Student: The target is a CwlJ-like spore germination cell wall hydrolase from Betaproteobacteria, possibly a single domain: MPPTKQADVLARTIWGEAGGEAEPEAAMRAVACVVLNRVKRQTYWGKTIAEVCRKPYQFSCWNSGSTRLPAMRAADARTPNFTLACQIAQLAVQDQLPDSTQAATHFYAPKLVAPPRWAQGRASCARIGGHLFFNNIP

The starting binder is a nanobody: QVQLVESGGGLVQPGGSLRLSCAASGFTFSNSGMNWYRQVPGQGLEWVTSILGLGLASYADSVKGRFTVSRDNPKSTVSLQMNSLKPEDTGVYYCMARNYLEGPTRHWGQGTQVTVSS

The predicted pose of the binder on its target:
Amino acid sequence: MPPTKQADVLARTIWGEAGGEAEPEAAMRAVACVVLNRVKRQTYWGKTIAEVCRKPYQFSCWNSGSTRLPAMRAADARTPNFTLACQIAQLAVQDQLPDSTQAATHFYAPKLVAPPRWAQGRASCARIGGHLFFNNIP
Amino acid sequence: QVQLVESGGGLVQPGGSLRLSCAASGFTFSNSGMNWYRQVPGQGLEWVTSILGLGLASYADSVKGRFTVSRDNPKSTVSLQMNSLKPEDTGVYYCMARNYLEGPTRHWGQGTQVTVSS
């Protein structure tokens, strides 16, 4: 059950970040790719899927003040796009999710936030759903 | 420690069949996607097929319709049935597993030789 708990954390993370997009499948897949790209780096972002997803201030859906957090904890098979998030998470953990982000480790939603300092002056490597992705951040 | 051991390779005539097996240990097999790759002489490592823990499979175009991957989760084995073999299928066949729940490392077997020749 502990391995399935990490897959569940991934599913809730990608759902919380992108499950409400107009094109939620592509957006959720791309967020999952960022999580896996961070795991592959084995750096200060965390060494496991759960550590990467839950690292403070990295995925805003987990922040203690997040309006998404109650919905993320309550999400189940009846919640729109949550079954899809679980399916994407299962592909990701089994190394069967093609990387649509060109090894991106960062993203933001330009309609929701001003460009973060780390994005300023840098070209995104992909635009997927409502997010810009970056593979060139140290 | 993760171990993958391939078997079932050999010499076969064109049009013949072989069945490869990969015995796995040291990880949670049922939660892991399993993969077959091959090293063909004069070419790099080529992906052949993958199979998810629940049995959904995918295939490279060059082997679709001729090769069938299957898994036996209670026995922790993956099998590759290779039919209608061609000389270009000659190579060393490797089983590979990576499960991101356990870490980012790809685990490889030592390989089994398949030779398709008259």
């Amino acid at each position: 059950m502990p391995p399935t708990k990490q897959a569940d954390v991934l599913a809730r993370t990608i759902w919380g970040e992108a499950g409400g997009e107009a094109e939620p499948e592509a957006a959720m897949r791309a967020v999952a790719c960022v999580v896996l790209n961070r795991v592959k780096r084995q750096t200060y972002w965390g060494k496991t899927i759960a550590e990467v997803c839950r690292k403070p201030y990295q995925f805003s859906c987990w922040n203690s003040g997040s309006t998404r957090l109650p919905a993320m904890r309550a999400a189940d098979a009846r919640t729109p796009n949550f079954t899809l998030a679980c399916q994407i998470a299962q592909l990701a953990v089994q190394d069967q999710l093609p990387d649509s982000t060109q090894a991106a480790t960062h993203f933001y939603a330009p309609k929701l936030v001003a460009p973060p300092r780390w994005a300023q002056g840098r070209a995104s490597c992909a635009r997927i759903g409502g997010h810009l992705f970056f593979n060139n951040i140290p | 420690q993760v171990q993958l051991v391939e078997s079932g390779g050999g010499l076969v005539q064109p049009g013949g069949s072989l069945r490869l097996s990969c015995a796995a240990s040291g990880f949670t097999f049922s939660n892991s996607g399993m993969n077959w790759y091959r090293q063909v002489p004069g070419q790099g490592l080529e992906w052949v097929t993958s199979i998810l823990g629940l049995g959904l499979a995918s295939y490279a175009d060059s082997v679709k319709g001729r090769f069938t991957v299957s898994r036996d989760n209670p026995k922790s084995t993956v099998s590759l049935q290779m039919n209608s073999l061609k000389p270009e299928d000659t190579g060393v066949y490797y089983c590979m597993a990576r499960n991101y729940l356990e870490g980012p490392t790809r685990h490889w077997g030592q390989g089994t030789q398949v030779t398709v020749s008259s």

Numbering sequentially rather than by an antibody scheme, how does it sit?

Tutor: Every structure and binding effect here is computed, not measured. The binder gathers around target residues L91 to Q96, where a helix runs into a loop. In CDR1, G33 and N35 hydrogen-bond to target Q94 and Q96, while CDR2 contributes L52 and G53. From CDR3, R98 pairs with target D95, and Y100 lies against target L36, K40, V93 and D95.

Student: The first mutant is G33K. The binder's G33 bonds to target Q94 through its backbone. What does this do to the complex?

Tutor: It is predicted to weaken it greatly, and no reliable pose emerges. With the backbone so near the target, lysine probably has no room.

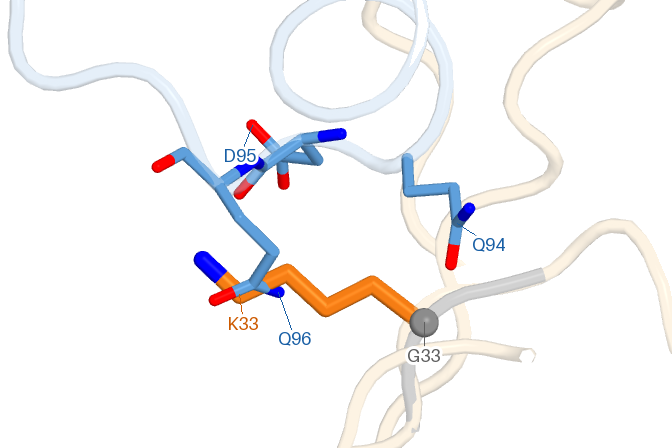
G33K overlaid on the starting pose near Q94, D95 and Q96, with old side chains gray, new ones orange and target residues blue. Dashes in these pictures mark polar contacts in a single prediction; only those that persist from model to model count as bonds in the text.

Student: Next is L52I+P104L+R106V. L52 rests on target L91, Q94 and Q96, P104 meets K40 and Q42, and R106 grazes D95. A better or worse binder?

Tutor: A worse one, by prediction, with uncertain placement. Removing a positive charge near D95 might hurt, but the three substitutions cannot be separated here.

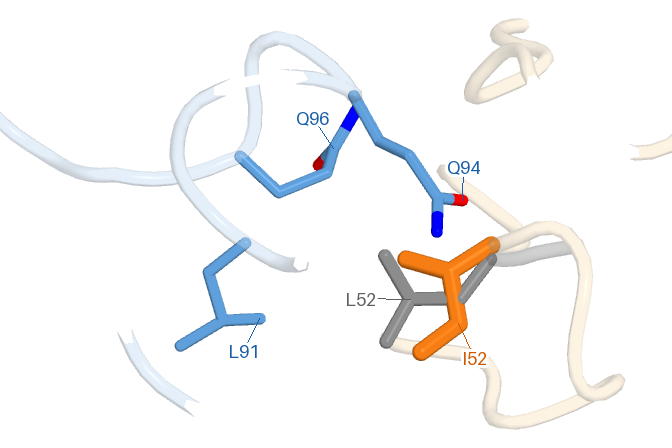
L52I overlaid on the starting pose beside target L91, Q94 and Q96.

Student: In N31E+L56T+R98G, N31 brushes target Q94, L56 has no lasting contact, and R98 forms the salt bridge to D95. Does binding change at all?

Tutor: Yes, it is predicted to strengthen, making this the current lead. E31 reaches target T4, T56 stays clear, and G98 only skims Q94 and D95. R106 takes over the salt bridge, Y100 adds V39 and I49, and P104 leaves K40 and Q42. Losing the bulky arginine may let CDR3 settle differently, though no substitution earns the credit alone.

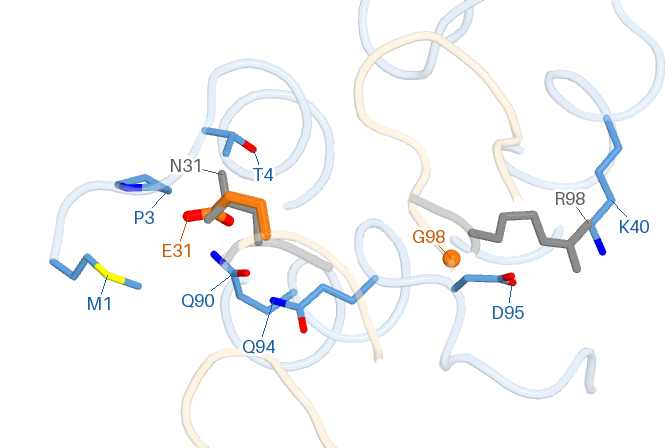
R98G and N31E with target residues including T4, Q94 and D95.

Student: Now N35L+N99R+Y100W. N35 bonds to target Q96, N99 lightly touches V93 to D95, and Y100 lies among L36, V39, K40 and I49, also bonding backbone to backbone with V93. Does it bind more or less avidly than the current lead?

Tutor: Far less avidly in the prediction, with no dependable pose. Leucine cannot make N35's side-chain hydrogen bond, and either larger residue could crowd the site.

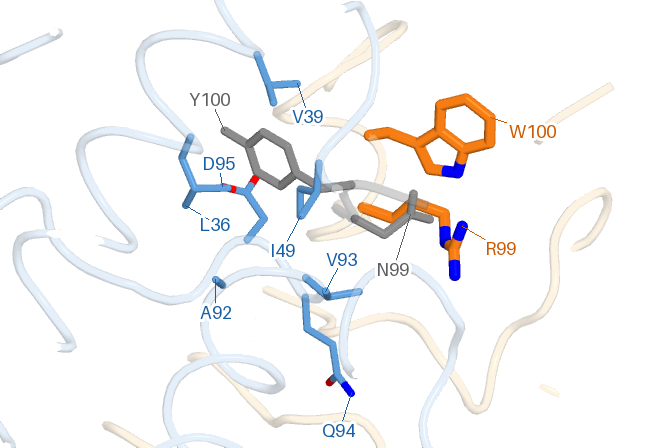
Y100W and N99R overlaid on the lead's pose near target L36, V39, I49 and V93.

Student: What is the verdict on L52I+Y100V? L52 covers target L91, Q94 and Q96, and Y100 has those same broad contacts.

Tutor: Unfavorable: much weaker predicted binding. I52 keeps leucine's partners. V100 retains the V93 backbone bond and touches L36, K40 and D95, but stops packing against V39, I49 and V93. Small gains elsewhere, including binder L54 on target Q90, do not compensate. I suspect valine is too short to replace the ring, although two positions change.

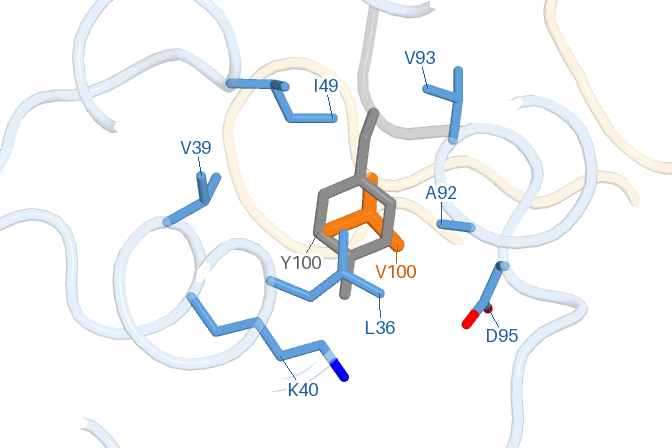
Y100V among target L36, V39, K40, I49 and V93.

Student: L52N+N99S alters that same leucine on target L91, Q94 and Q96, and the asparagine at the edge of V93 to D95. Is it a gain in affinity?

Tutor: No, computed affinity falls sharply and the pose is unresolved. Polar asparagine is probably a poor partner for L91, and serine might also change the shape of CDR3.

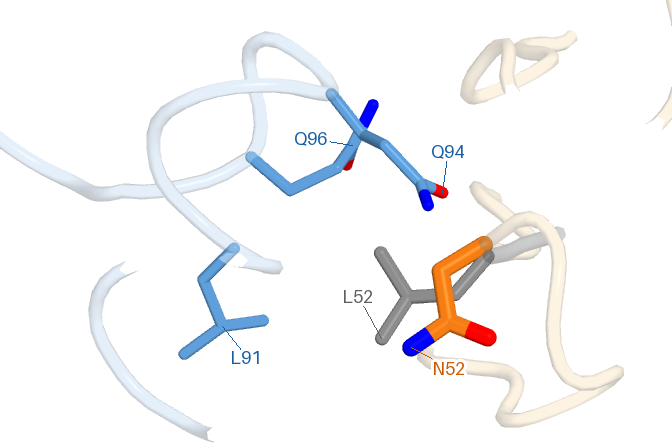
L52N overlaid on the lead's pose beside target L91, Q94 and Q96.

Student: L101 leans on target T4 and V93, while G103 skims V39, Q42, K47 and T48. What does L101Q+G103S do to the complex?

Tutor: It weakens it greatly in the model, leaving no convincing placement. Glutamine puts a polar group by V93, and glycine may allow a bend that serine resists. Either could matter.

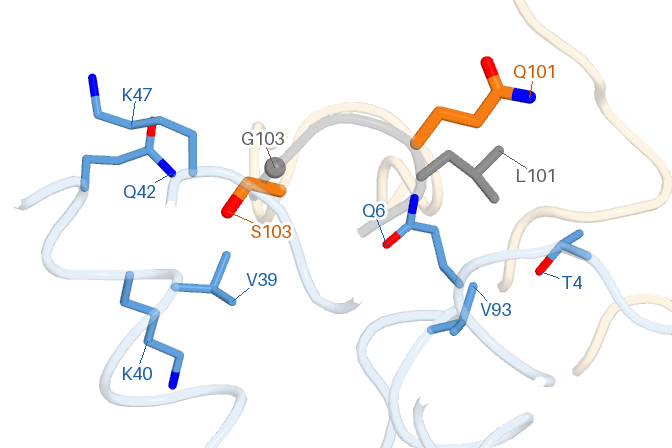
L101Q and G103S overlaid on the lead's pose near target T4, V39, K47 and V93.

Student: Does E31M+N99V+G103Q make a better or worse binder? E31 contacts target T4, and the other two only graze the target.

Tutor: A much worse one is predicted, without a credible pose. Such light contacts do not explain it. N99 and G103 may support the loop's shape, or E31's charge may count.

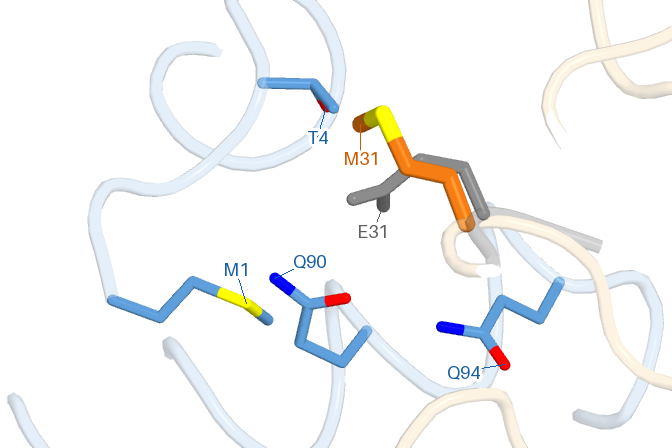
E31M overlaid on the lead's pose near target M1, T4, Q90 and Q94.

Student: P104 now sits against target V39. Does P104L alone do anything to binding?

Tutor: Yes, predicted binding strengthens, and this becomes the current lead. L104 packs against K40 and D95, while binder L101 loses its packing on T4 and V93. Leucine reaches farther than proline and frees the backbone, which may let it lie along the lysine's hydrocarbon stem.

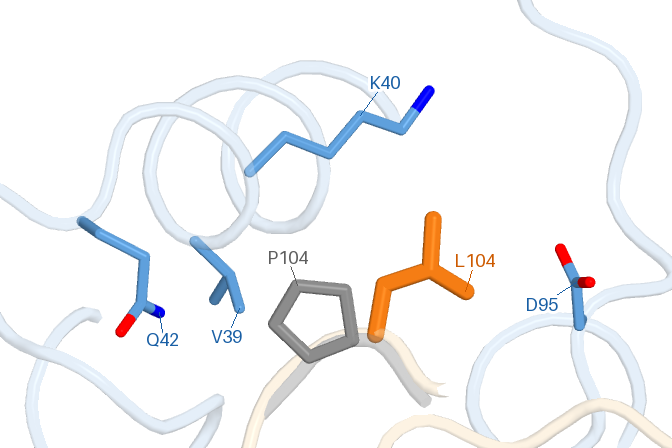
P104L with target V39, K40, Q42 and D95.

Student: Y100L replaces the tyrosine spanning target L36, V39, K40, I49, V93 and D95. More or less avid?

Tutor: Far less avid, as computed, and the binder has no clear position. This substitution stands alone, so hydrophobicity is apparently insufficient. The patch probably needs tyrosine's reach and flat ring.

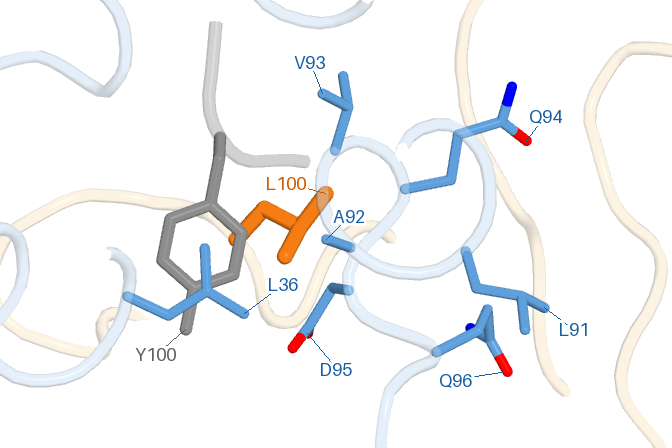
Y100L overlaid on the lead's pose near target L36, V93 and D95.

Student: What is the verdict on L52I+E102H? L52 still covers target L91, Q94 and Q96, and E102 brushes K47 and T48.

Tutor: Favorable: stronger predicted binding, and both substitutions enter the current lead. I52 keeps the same partners, and H102 just grazes T48. The contacts do not explain the gain or show which substitution supplies it. Since L52I and P104L both fit here, R106V becomes the suspect in their earlier combination, though that background differs.

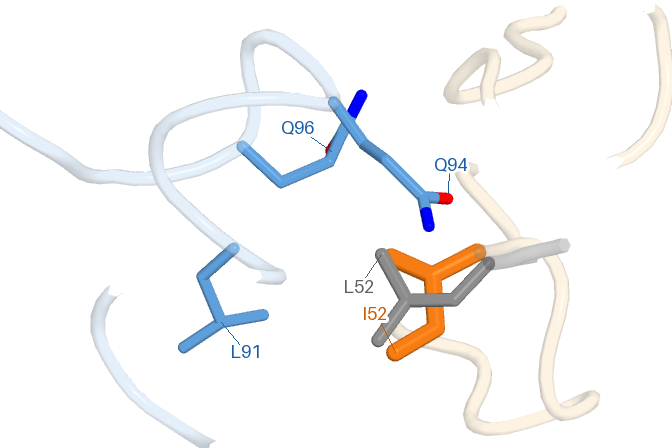
L52I against target L91, Q94 and Q96.

Student: G33 bonds backbone to backbone with target Q94. Is G33D a gain in affinity?

Tutor: No, predicted affinity drops steeply, with no trustworthy pose. Both a positive and a negative side chain fare badly here, which suggests lack of space more than charge.

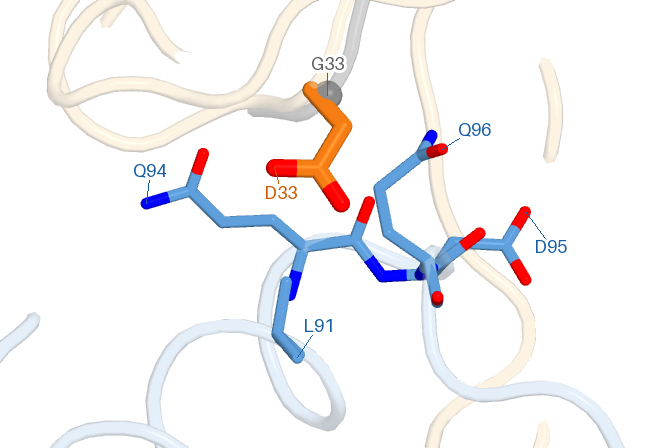
G33D overlaid on the lead's pose near target L91, Q94, D95 and Q96.

Student: E31 now just touches target V93 and Q94, and H102 grazes T48. What does E31F+H102L do to the complex?

Tutor: It is expected to weaken it greatly, and no firm pose remains. These peripheral positions may prefer polar residues, but their slight contacts offer little explanation.

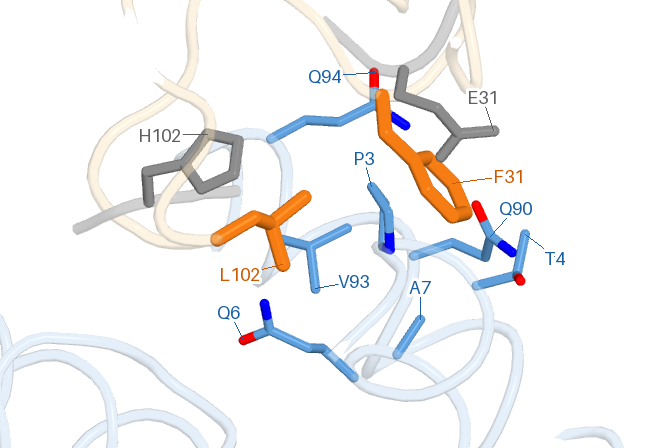
E31F and H102L overlaid on the lead's pose, with target residues including T4, V93 and Q94.

Student: In T28I+L101Y+G103L, T28 has no regular partner, L101 is back against target V93, and G103 skims V39, Q42, K47 and T48. Better or worse?

Tutor: Much worse by prediction, with placement uncertain. Extra bulk at 101 or 103 could distort CDR3, and an effect of T28I cannot be excluded.

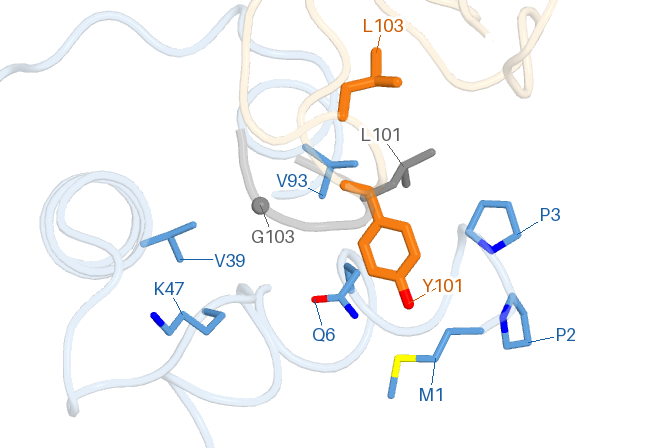
L101Y and G103L overlaid on the lead's pose near target P3, Q6, V39, K47 and V93.

Student: Y100I+G103D changes that same glycine and the tyrosine on target L36, V39, I49, V93 and D95. Does it affect binding?

Tutor: Yes, modelled binding is far weaker, with no settled pose. Isoleucine lacks the ring, as valine and leucine do. Every mutant replacing G103 also fares badly, though always alongside other substitutions.

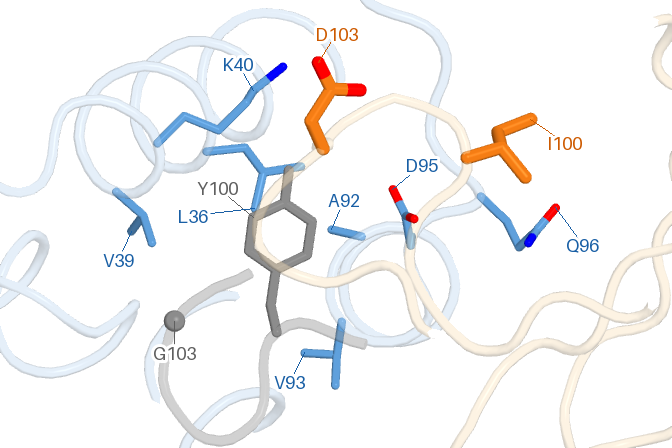
Y100I and G103D overlaid on the lead's pose near target L36, V39, K40, V93 and D95.

Student: Which design is best overall?

Tutor: The one carrying N31E+L52I+L56T+R98G+E102H+P104L. It has a confidently modelled interface and is predicted to bind far better than the start: QVQLVESGGGLVQPGGSLRLSCAASGFTFSESGMNWYRQVPGQGLEWVTSIIGLGTASYADSVKGRFTVSRDNPKSTVSLQMNSLKPEDTGVYYCMAGNYLHGLTRHWGQGTQVTVSS

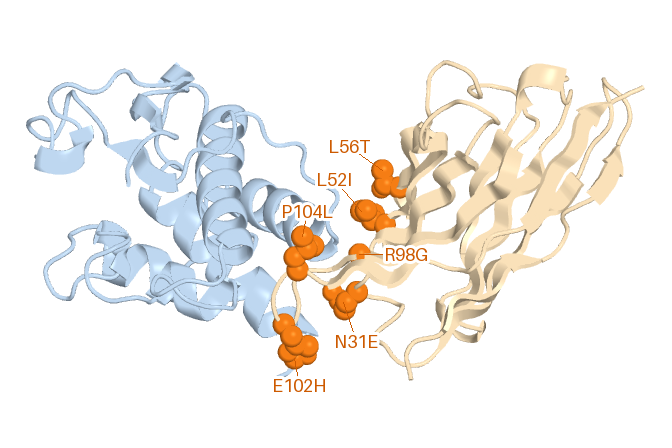
The final complex, with the target pale blue, the binder pale orange and side chains that differ from the start as orange spheres.

Student: So what does this target want from a binder?

Tutor: The predictions favor a close fit along target V93 to Q96. The binder's G33 and G53 offer backbone hydrogen bonds to Q94, and polar N35 and S50 bond to Q96. An aliphatic residue at 52, isoleucine in the best design, covers L91.

In CDR3, they favor tyrosine at 100, spanning target L36, V39 and I49 while bonding to the V93 backbone. Leucine at 101 rests on V93, leucine at 104 meets K40 and D95, and arginine at 106 pairs with D95, with glycine at 98.

The clearest things to avoid are charged side chains at 33 and smaller aliphatic residues at 100. More tentatively, because the evidence comes from combined substitutions, the predictions argue against tryptophan at 100, polar residues at 52 or 101, hydrophobic ones at 31, and replacing N35, N99 or G103.